# Side-chain substitutions in an antibody Fv designed against HPr

The site on the bacterial phosphocarrier protein HPr posed a mixed chemical problem. Its largely helical surface placed exposed leucine, phenylalanine and methionine side chains among lysines and an arginine, so a binder had to cover nonpolar groups while accommodating positive charge nearby.

Target sequence: MKSFDYVMTAPEGIHSRPAGALVKKAQEFESEILVSFGGKSANARKLFALMKLGVKRGDTVSVTAEGADEELASSAMADFLASHF

Starting Fv: VH: DVQLQESGPSLVKPSQTLSLTCSVTGDSVAEGLWSWIRKFPGNRLEYMGFVFGEDYRYYNPSLKSRISITRDTSKNQYYLDLNSVTTEDTATYYCANTVKAYWGQGTLVTVSA VL: DIVLTQSPATLSVTPGNSVSLSCRASQSIDDNLHWYQQKSHESPRLLIKYASELMSGIPSRFSGSGSGTDFTLSINSVETEDFGMYFCQQTEETPLTFGGGTKLEIK

Folding the sequences together gives this model.
């Protein structure tokens, strides 16, 4: 299991325009990727679950990846968040 | 003050493509989630699909490759294309943003020879 | 696919009485259940999101409860404008699905 934290900088948080691309990025990996905020977790492959977290600009999320490709998944998600969120 | 309005034909022949337009005022189709939903005779609702953000599209598997949802941000419109229709596609079609709870008034499309 | 089963199919009530409408999911959907009202010749209107969150502008006589698989929409002291169709809808997973509806009609 690989894990990292990220502080959201996108103006609309997780509802920002790149959220659909985030979901597609997560689908490239076999690992289960979870985004956690406020004591709740959402599978990064599920758009409505992510939107329900209500993550806003300035909020810190925790991202975990667990599976055969967890190292690649964790790195890709970190790069994606830093580049778009 | 957000308004959604469906437009398109009310009668389509079997095997043709059903094409509908949703015109949106008061909000941008470039942002958020923009859906097509239909109501069959007998009051059954079906969530057909949506577009979200720049490149995310969801289509109900029951419609397989027959459905396409696209948008034109310069006109602030989004579209439904449903190929190879049959009489079973007769329904009232709604455009909607179900996250923000905006709905068009609906348009009845009849598929008959 | 997640199947939502609504019961009863039709509910006849005298205005002023209270009613409860049922929606049962074929698998757990946590609180990802939403309630719509649709009157004749109108679009669906979102009443309640996430099982129990009353939408702004919806009368307080409407309330929702439940979690997991069993959900209830309650209407205290039904008014004449409340008659119509009621649908539940889930956002736990795709395909997004609606229940078959309950028709609320005057007794």
């Amino acid at each position: 299991m690989k894990s990292f934290d990220y502080v959201m900088t996108a103006p609309e948080g997780i509802h920002s325009r790149p959220a659909g691309a985030l979901v597609k990025k997560a689908q490239e990996f076999e690992s289960e990727i979870l985004v956690s905020f406020g004591g709740k977790s959402a599978n990064a492959r599920k758009l409505f679950a992510l939107m329900k977290l209500g993550v806003k600009r300035g909020d810190t999320v925790s991202v975990t990846a667990e599976g055969a490709d967890e190292e690649l998944a964790s790195s890709a998600m970190a790069d994606f968040l830093a580049s778009h969120f | 003050d957000v308004q959604l309005q469906e437009s398109g034909p009310s009668l389509v022949k079997p095997s043709q493509t059903l094409s509908l337009t949703c015109s949106v005022t008061g909000d941008s189709v470039a942002e958020g989630l923009w859906s097509w939903i239909r109501k069959f005779p007998g009051n059954r609702l079906e969530y057909m699909g949506f577009v979200f953000g720049e490149d995310y599209r969801y289509y109900n598997p029951s419609l397989k490759s027959r459905i396409s949802i696209t948008r034109d941000t310069s006109k602030n419109q989004y579209y439904l294309d449903l190929n190879s229709v049959t009489t079973e596609d007769t329904a009232t079609y709604y455009c909607a943003n179900t996250v923000k709870a905006y709905w068009g008034q609906g348009t009845l499309v009849t598929v008959s020879a | 696919d997640i199947v939502l089963t609504q019961s009863p199919a039709t509910l006849s009530v005298t205005p002023g009485n209270s009613v409860s409408l049922s929606c049962r999911a074929s698998q757990s959907i946590d609180d990802n259940l939403h309630w719509y009202q649709q009157k004749s010749h109108e679009s669906p209107r979102l009443l309640i999101k996430y099982a129990s969150e009353l939408m702004s502008g919806i009368p307080s006589r409407f309330s929702g409860s439940g979690s997991g698989t069993d959900f209830t929409l309650s209407i205290n002291s039904v008014e004449t404008e409340d008659f119509g169709m009621y649908f539940c809808q889930q956002t736990e997973e795709t395909p997004l699905t609606f229940g078959g509806g309950t028709k609320l009609e005057i007794k």

All structures and outcomes were computed rather than measured. Binder residues are marked HC (heavy chain) or LC (light chain) and numbered sequentially along each chain, without an antibody numbering scheme. Unmarked residues belong to HPr.

## 1. HC F52→I and LC D31→L

HC F52, in CDR-H2, lay against A19, G20, L47 and M51, while LC D31, in CDR-L1, formed a salt bridge with K52. Were the binder to take on isoleucine and leucine there, the predicted result would be weaker binding.

HC I52 touched S16, R17 and L47, and LC L31 only grazed K52. HC E54 lost its salt bridge to R17, and HC E31 approached the like-charged E12. Poorer charge pairing may have contributed. The starting design remained the parent.

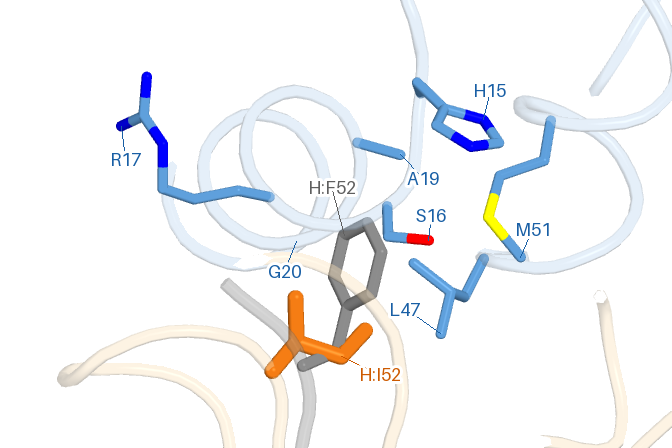
HC F52→I near S16, R17, L47 and M51, with the old side chain gray, the new one orange and HPr residues blue. Here and below, any dashes link polar atoms that lie close in one sampled model; a bond that most other predictions lack is treated as absent in the text.

## 2. HC G53→Q and LC D31→N

HC G53, in CDR-H2, had marginal contact with R17, and LC D31 paired with K52. With glutamine and asparagine in place, the candidate was predicted to bind far worse.

No reliable pose emerged, so contacts could not explain the result. Lost backbone freedom at the glycine and the lost negative charge were both possible causes.

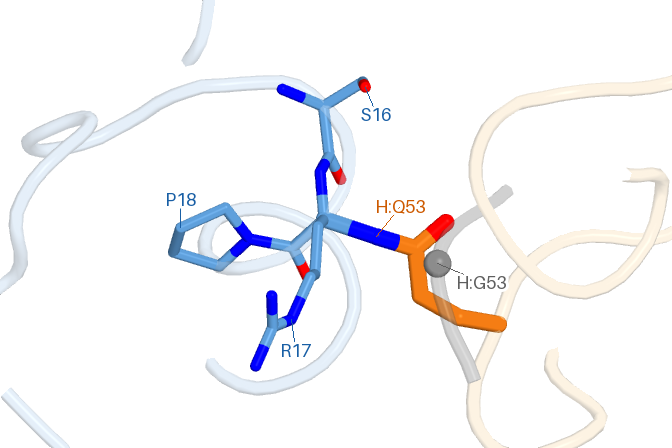
HC G53→Q beside HPr S16, R17 and P18.

## 3. HC D55→Q and HC Y56→S

In CDR-H2, HC D55 made a backbone hydrogen bond to K24, and HC Y56 covered G20, V23, K24 and L47. Modelled target engagement was greatly reduced relative to the parent.

The complex could not be placed with confidence. Serine was probably too small to replace the ring, although its effect was not isolated.

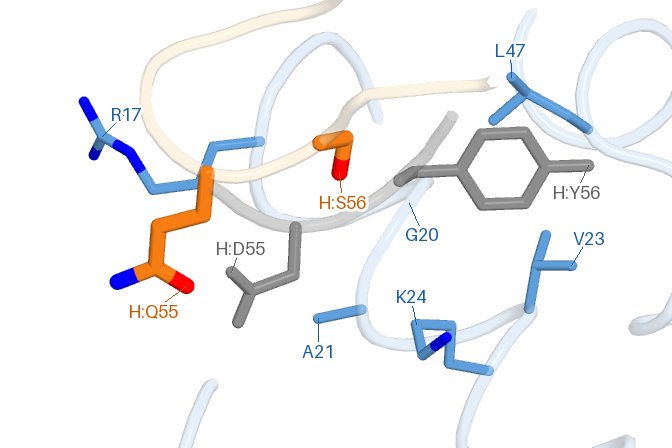
HC D55→Q and HC Y56→S with HPr G20, V23, K24 and L47.

## 4. HC Y56→W and LC D31→F

This candidate enlarged the ring resting on the G20–K24 helix segment and replaced the acidic partner of K52 with an aromatic group. Computationally, it bound much less favorably than the parent.

Its binding geometry was unresolved. The indole may have fitted poorly, and phenylalanine could not preserve the salt bridge.

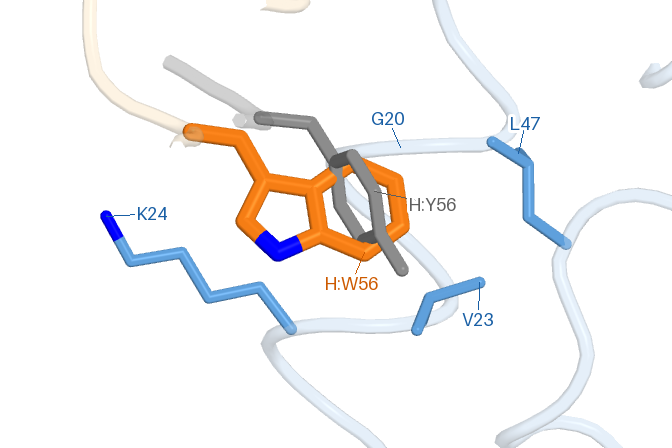
HC Y56→W alongside HPr G20, V23, K24 and L47.

## 5. HC F52→L and LC T94→L

HC F52 contacted A19, G20, L47 and M51, whereas LC T94, in CDR-L3, had no consistent contact. The two leucines were predicted to make the Fv a better binder, and this candidate became the parent.

HC L52 settled against S16, R17, G20 and L47, and LC L94 brushed F48. The gain came although HC F50 lost contact with F48 and HC E54 lost its salt bridge to R17. Leucine's shape may have suited the surface around G20, which has no side chain, but either substitution could have been responsible.

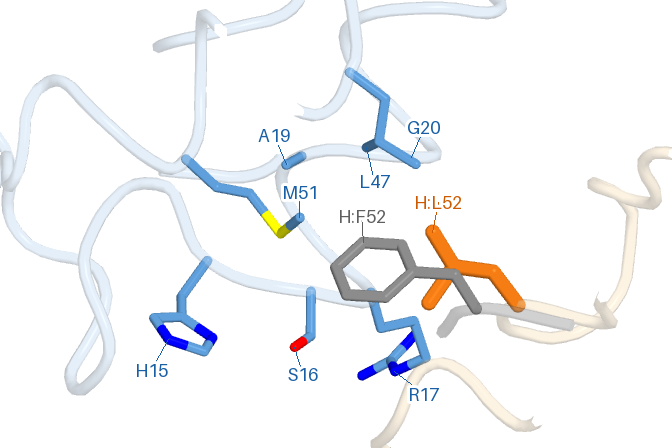
HC F52→L among HPr S16, R17, G20 and L47.

## 6. HC G53→D and LC D31→E

HC G53 lay just within reach of R17, and LC D31 was paired with K52. Adopting aspartate and glutamate, respectively, resulted in a predicted decline in binding.

HC D53 formed a salt bridge with R17, and LC E31 kept the one with K52. However, HC E31 lost its own bridge to R17, and framework HC R71 came near that like charge. HC L33 gained nonpolar contacts while HC L52 and LC T91 lost some. The new ion pair seemed to displace an existing one.

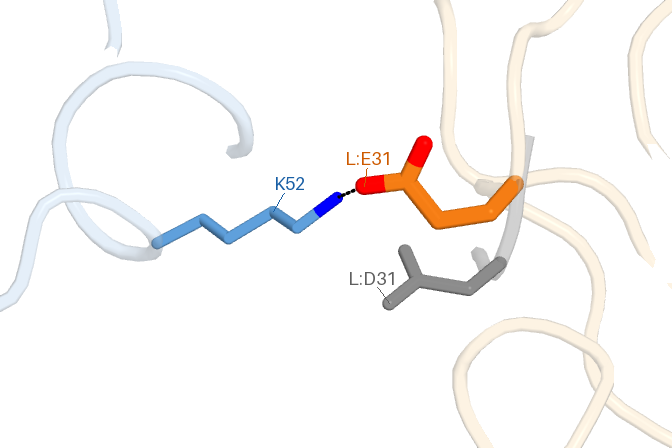
LC D31→E next to HPr K52.

## 7. HC Y56→E and LC T91→V

HC Y56 spanned G20, V23, K24 and L47, and LC T91, in CDR-L3, rested on F48. With both replaced, the candidate was expected to bind far worse than the parent.

HC E56 retained only K24, LC V91 scarcely reached F48, and the HC D55 hydrogen bond disappeared. An acid near a lysine apparently could not compensate for the lost packing.

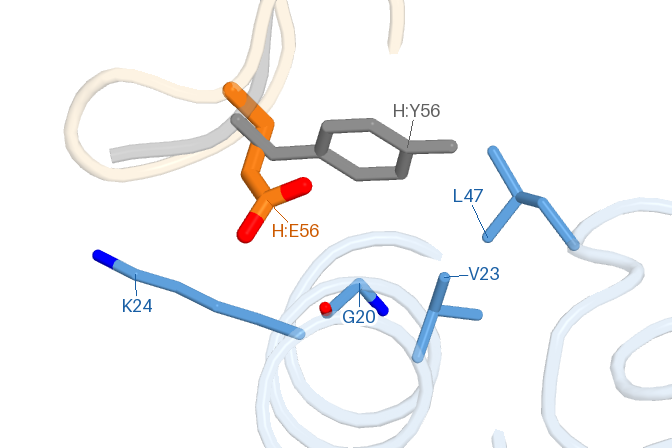
HC Y56→E with HPr G20, V23, K24 and L47.

## 8. LC Y50→W and LC T91→R

LC Y50, in CDR-L2, lay along K52, and LC T91 met F48. The effect of the two larger side chains was a reduction in predicted engagement.

Both kept their partners, and only the HC D55 hydrogen bond to K24 was lost, so the contacts explained little. An added arginine may have been unwelcome at this positively charged site.

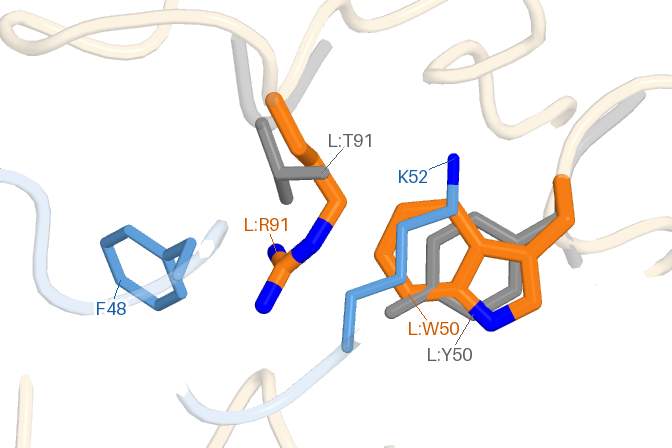
LC Y50→W and LC T91→R beside HPr F48 and K52.

## 9. HC G32→L and LC Y50→S

HC G32, in CDR-H1, skimmed S16, while the LC Y50 ring flanked K52. In the computation, this candidate bound comparably to the parent, and it was not carried forward.

HC L32 still only skimmed S16, and LC S50 made little contact with K52. Elsewhere, HC E31 gained a backbone-to-backbone hydrogen bond with R17, HC L33 reached L47, and HC V99 reached F48. Either the tyrosine contributed little or these gains offset its removal.

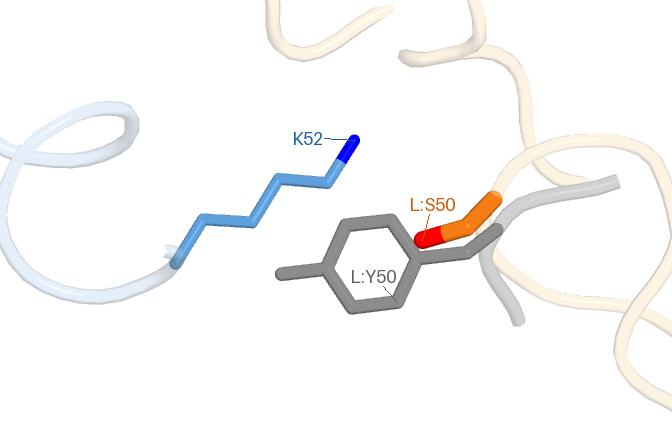
LC Y50→S near HPr K52.

## 10. HC L52→W and HC Y56→M

HC L52 touched S16, R17, G20 and L47, sharing the last two with HC Y56, which also covered V23 and K24. Against the parent, these substitutions were predicted to leave a poorer binder.

HC W52 contacted A19, L47 and M51, and HC M56 kept only G20 and L47. HC V99 gained M51 as LC T91 lost F48. Added contact around M51 apparently did not repay the thinner coverage of the S16–K24 helix segment.

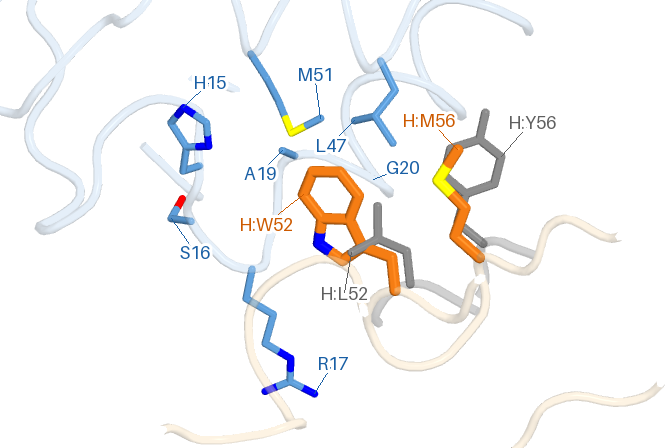
HC L52→W and HC Y56→M with HPr S16, A19, G20, L47 and M51.

## 11. HC G53→A and LC N32→G

HC G53 sat at the edge of R17, and LC N32, in CDR-L1, both hydrogen-bonded to K52 and lay against it. Were the binder to carry both substitutions, its predicted binding would weaken.

HC A53 touched R17, the HC E54 salt bridge returned, and HC F50 regained F48. However, LC G32 largely released K52, HC L52 lost R17, HC Y56 lost L47, and LC T91 lost F48. Removal of the amide and shifted packing were both plausible costs.

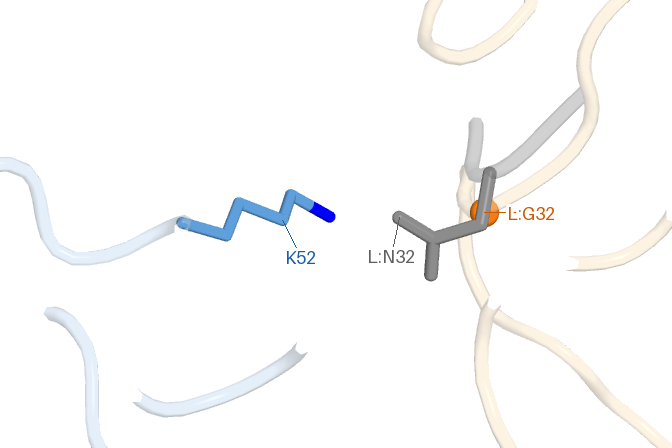
LC N32→G beside HPr K52.

## 12. LC N32→E and LC Y50→E

Both original side chains lay against K52, with LC N32 also supplying a hydrogen bond. With glutamates in their place, modelled binding was far worse.

No dependable pose was available to inspect. Together with LC D31, the new acids would have crowded around one lysine, where mutual repulsion and desolvation could outweigh attraction.

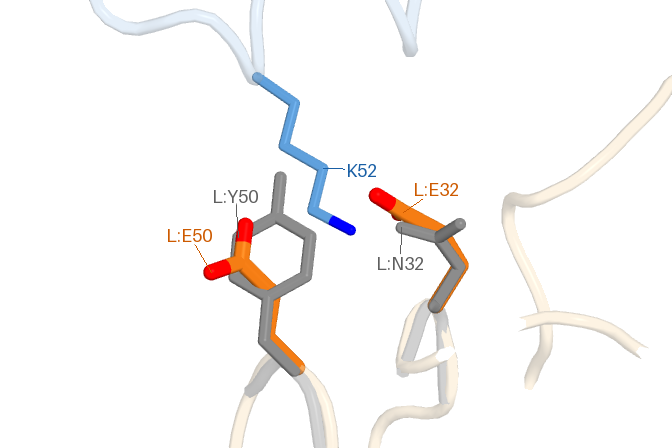
LC N32→E and LC Y50→E near HPr K52, overlaid on the parent's pose.

## 13. HC L52→Y and LC L96→N

HC L52 contacted S16, R17, G20 and L47, and LC L96, in CDR-L3, abutted F48. Computed engagement fell relative to the parent.

HC Y52 hydrogen-bonded to the S16 backbone and touched S16, A19, G20, L47 and M51, and HC V99 also reached M51. LC N96 hardly met F48. A polar amide beside that ring may have cost more than the tyrosine added, though the tyrosine itself could have been unfavorable.

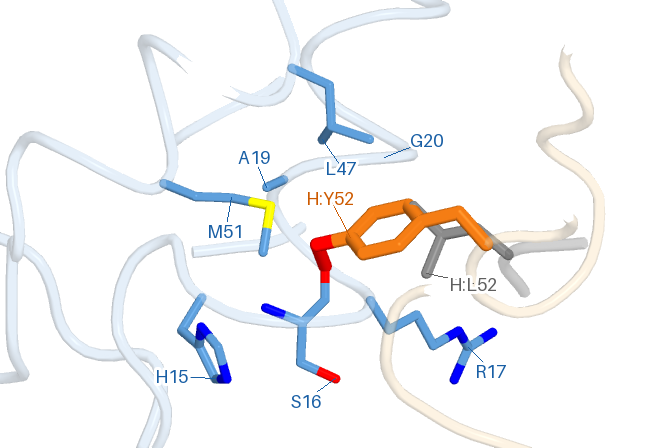
HC L52→Y among HPr S16, A19, G20, L47 and M51.

## 14. HC D55→S and HC T98→I

HC D55 lay against K24 and made a backbone hydrogen bond to it, while HC T98, in CDR-H3, had no persistent target contact. Computationally, this candidate bound more favorably than the parent and replaced it.

HC S55 only grazed K24, HC I98 still made no lasting contact, and HC L33 gained L47. The hydrogen bond thus appeared dispensable. Direct contacts did not explain the improvement, and either substitution might have acted through loop positioning.

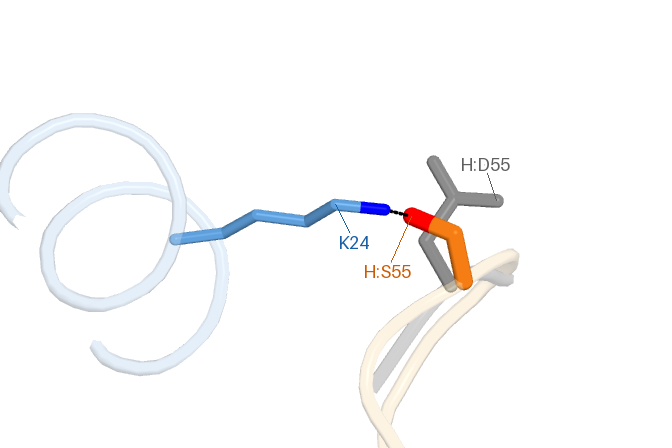
HC D55→S next to HPr K24.

## 15. HC L33→F and LC L96→F

HC L33, in CDR-H1, met L47 and F48, and LC L96 also bordered F48. The two phenylalanines were predicted to leave a far poorer binder, and the parent was kept.

No convincing arrangement of the complex was found. The added rings may have overfilled the space between the chains that received F48.

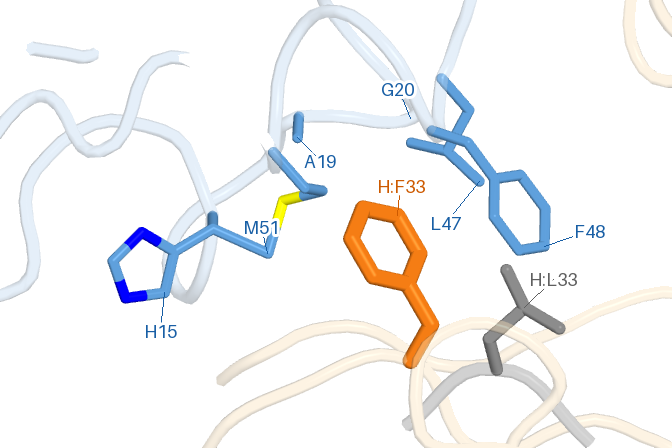
HC L33→F with HPr L47, F48 and M51.

## Final design and preferences of the site

Candidate 14 was the best overall, carrying HC F52→L, HC D55→S, HC T98→I and LC T94→L. Its predicted binding was far better than that of the starting Fv, and its interface was modelled with moderate confidence.

Final Fv: VH: DVQLQESGPSLVKPSQTLSLTCSVTGDSVAEGLWSWIRKFPGNRLEYMGFVLGESYRYYNPSLKSRISITRDTSKNQYYLDLNSVTTEDTATYYCANIVKAYWGQGTLVTVSA VL: DIVLTQSPATLSVTPGNSVSLSCRASQSIDDNLHWYQQKSHESPRLLIKYASELMSGIPSRFSGSGSGTDFTLSINSVETEDFGMYFCQQTEELPLTFGGGTKLEIK

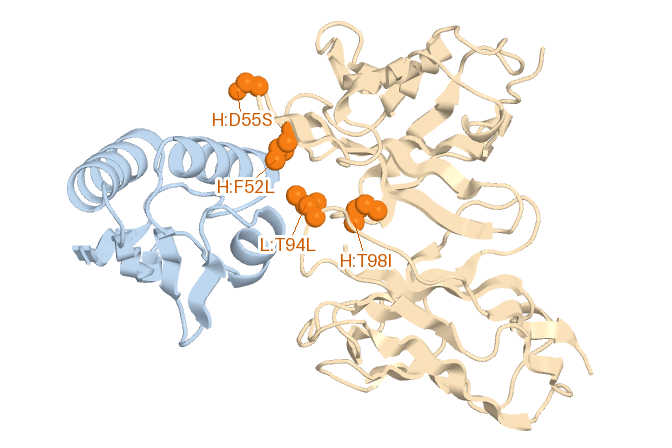
The final complex, with HPr pale blue, the Fv pale orange and side chains differing from the start as orange spheres.

Because substitutions came in pairs, preferences at single positions remained inferences. The predictions favored moderately sized, uncharged side chains around F48, supplied by HC L33, LC T91 and LC L96, with HC F50 on L47 and HC V99 on M51. Along the helix bearing G20, they favored leucine at HC 52, glycine at HC 53 and tyrosine at HC 56, while serine sufficed at HC 55.

At the charged rim, the favored design paired HC E31 with R17, LC E92 with K46, and LC D31 with K52. That last lysine also received a hydrogen bond from LC N32 and seemingly less essential packing from LC Y50. The predictions disfavored candidates that added bulk or greater polarity around F48, replaced HC Y56 or HC G53, altered the polar partners of K52, or clustered further acids around it.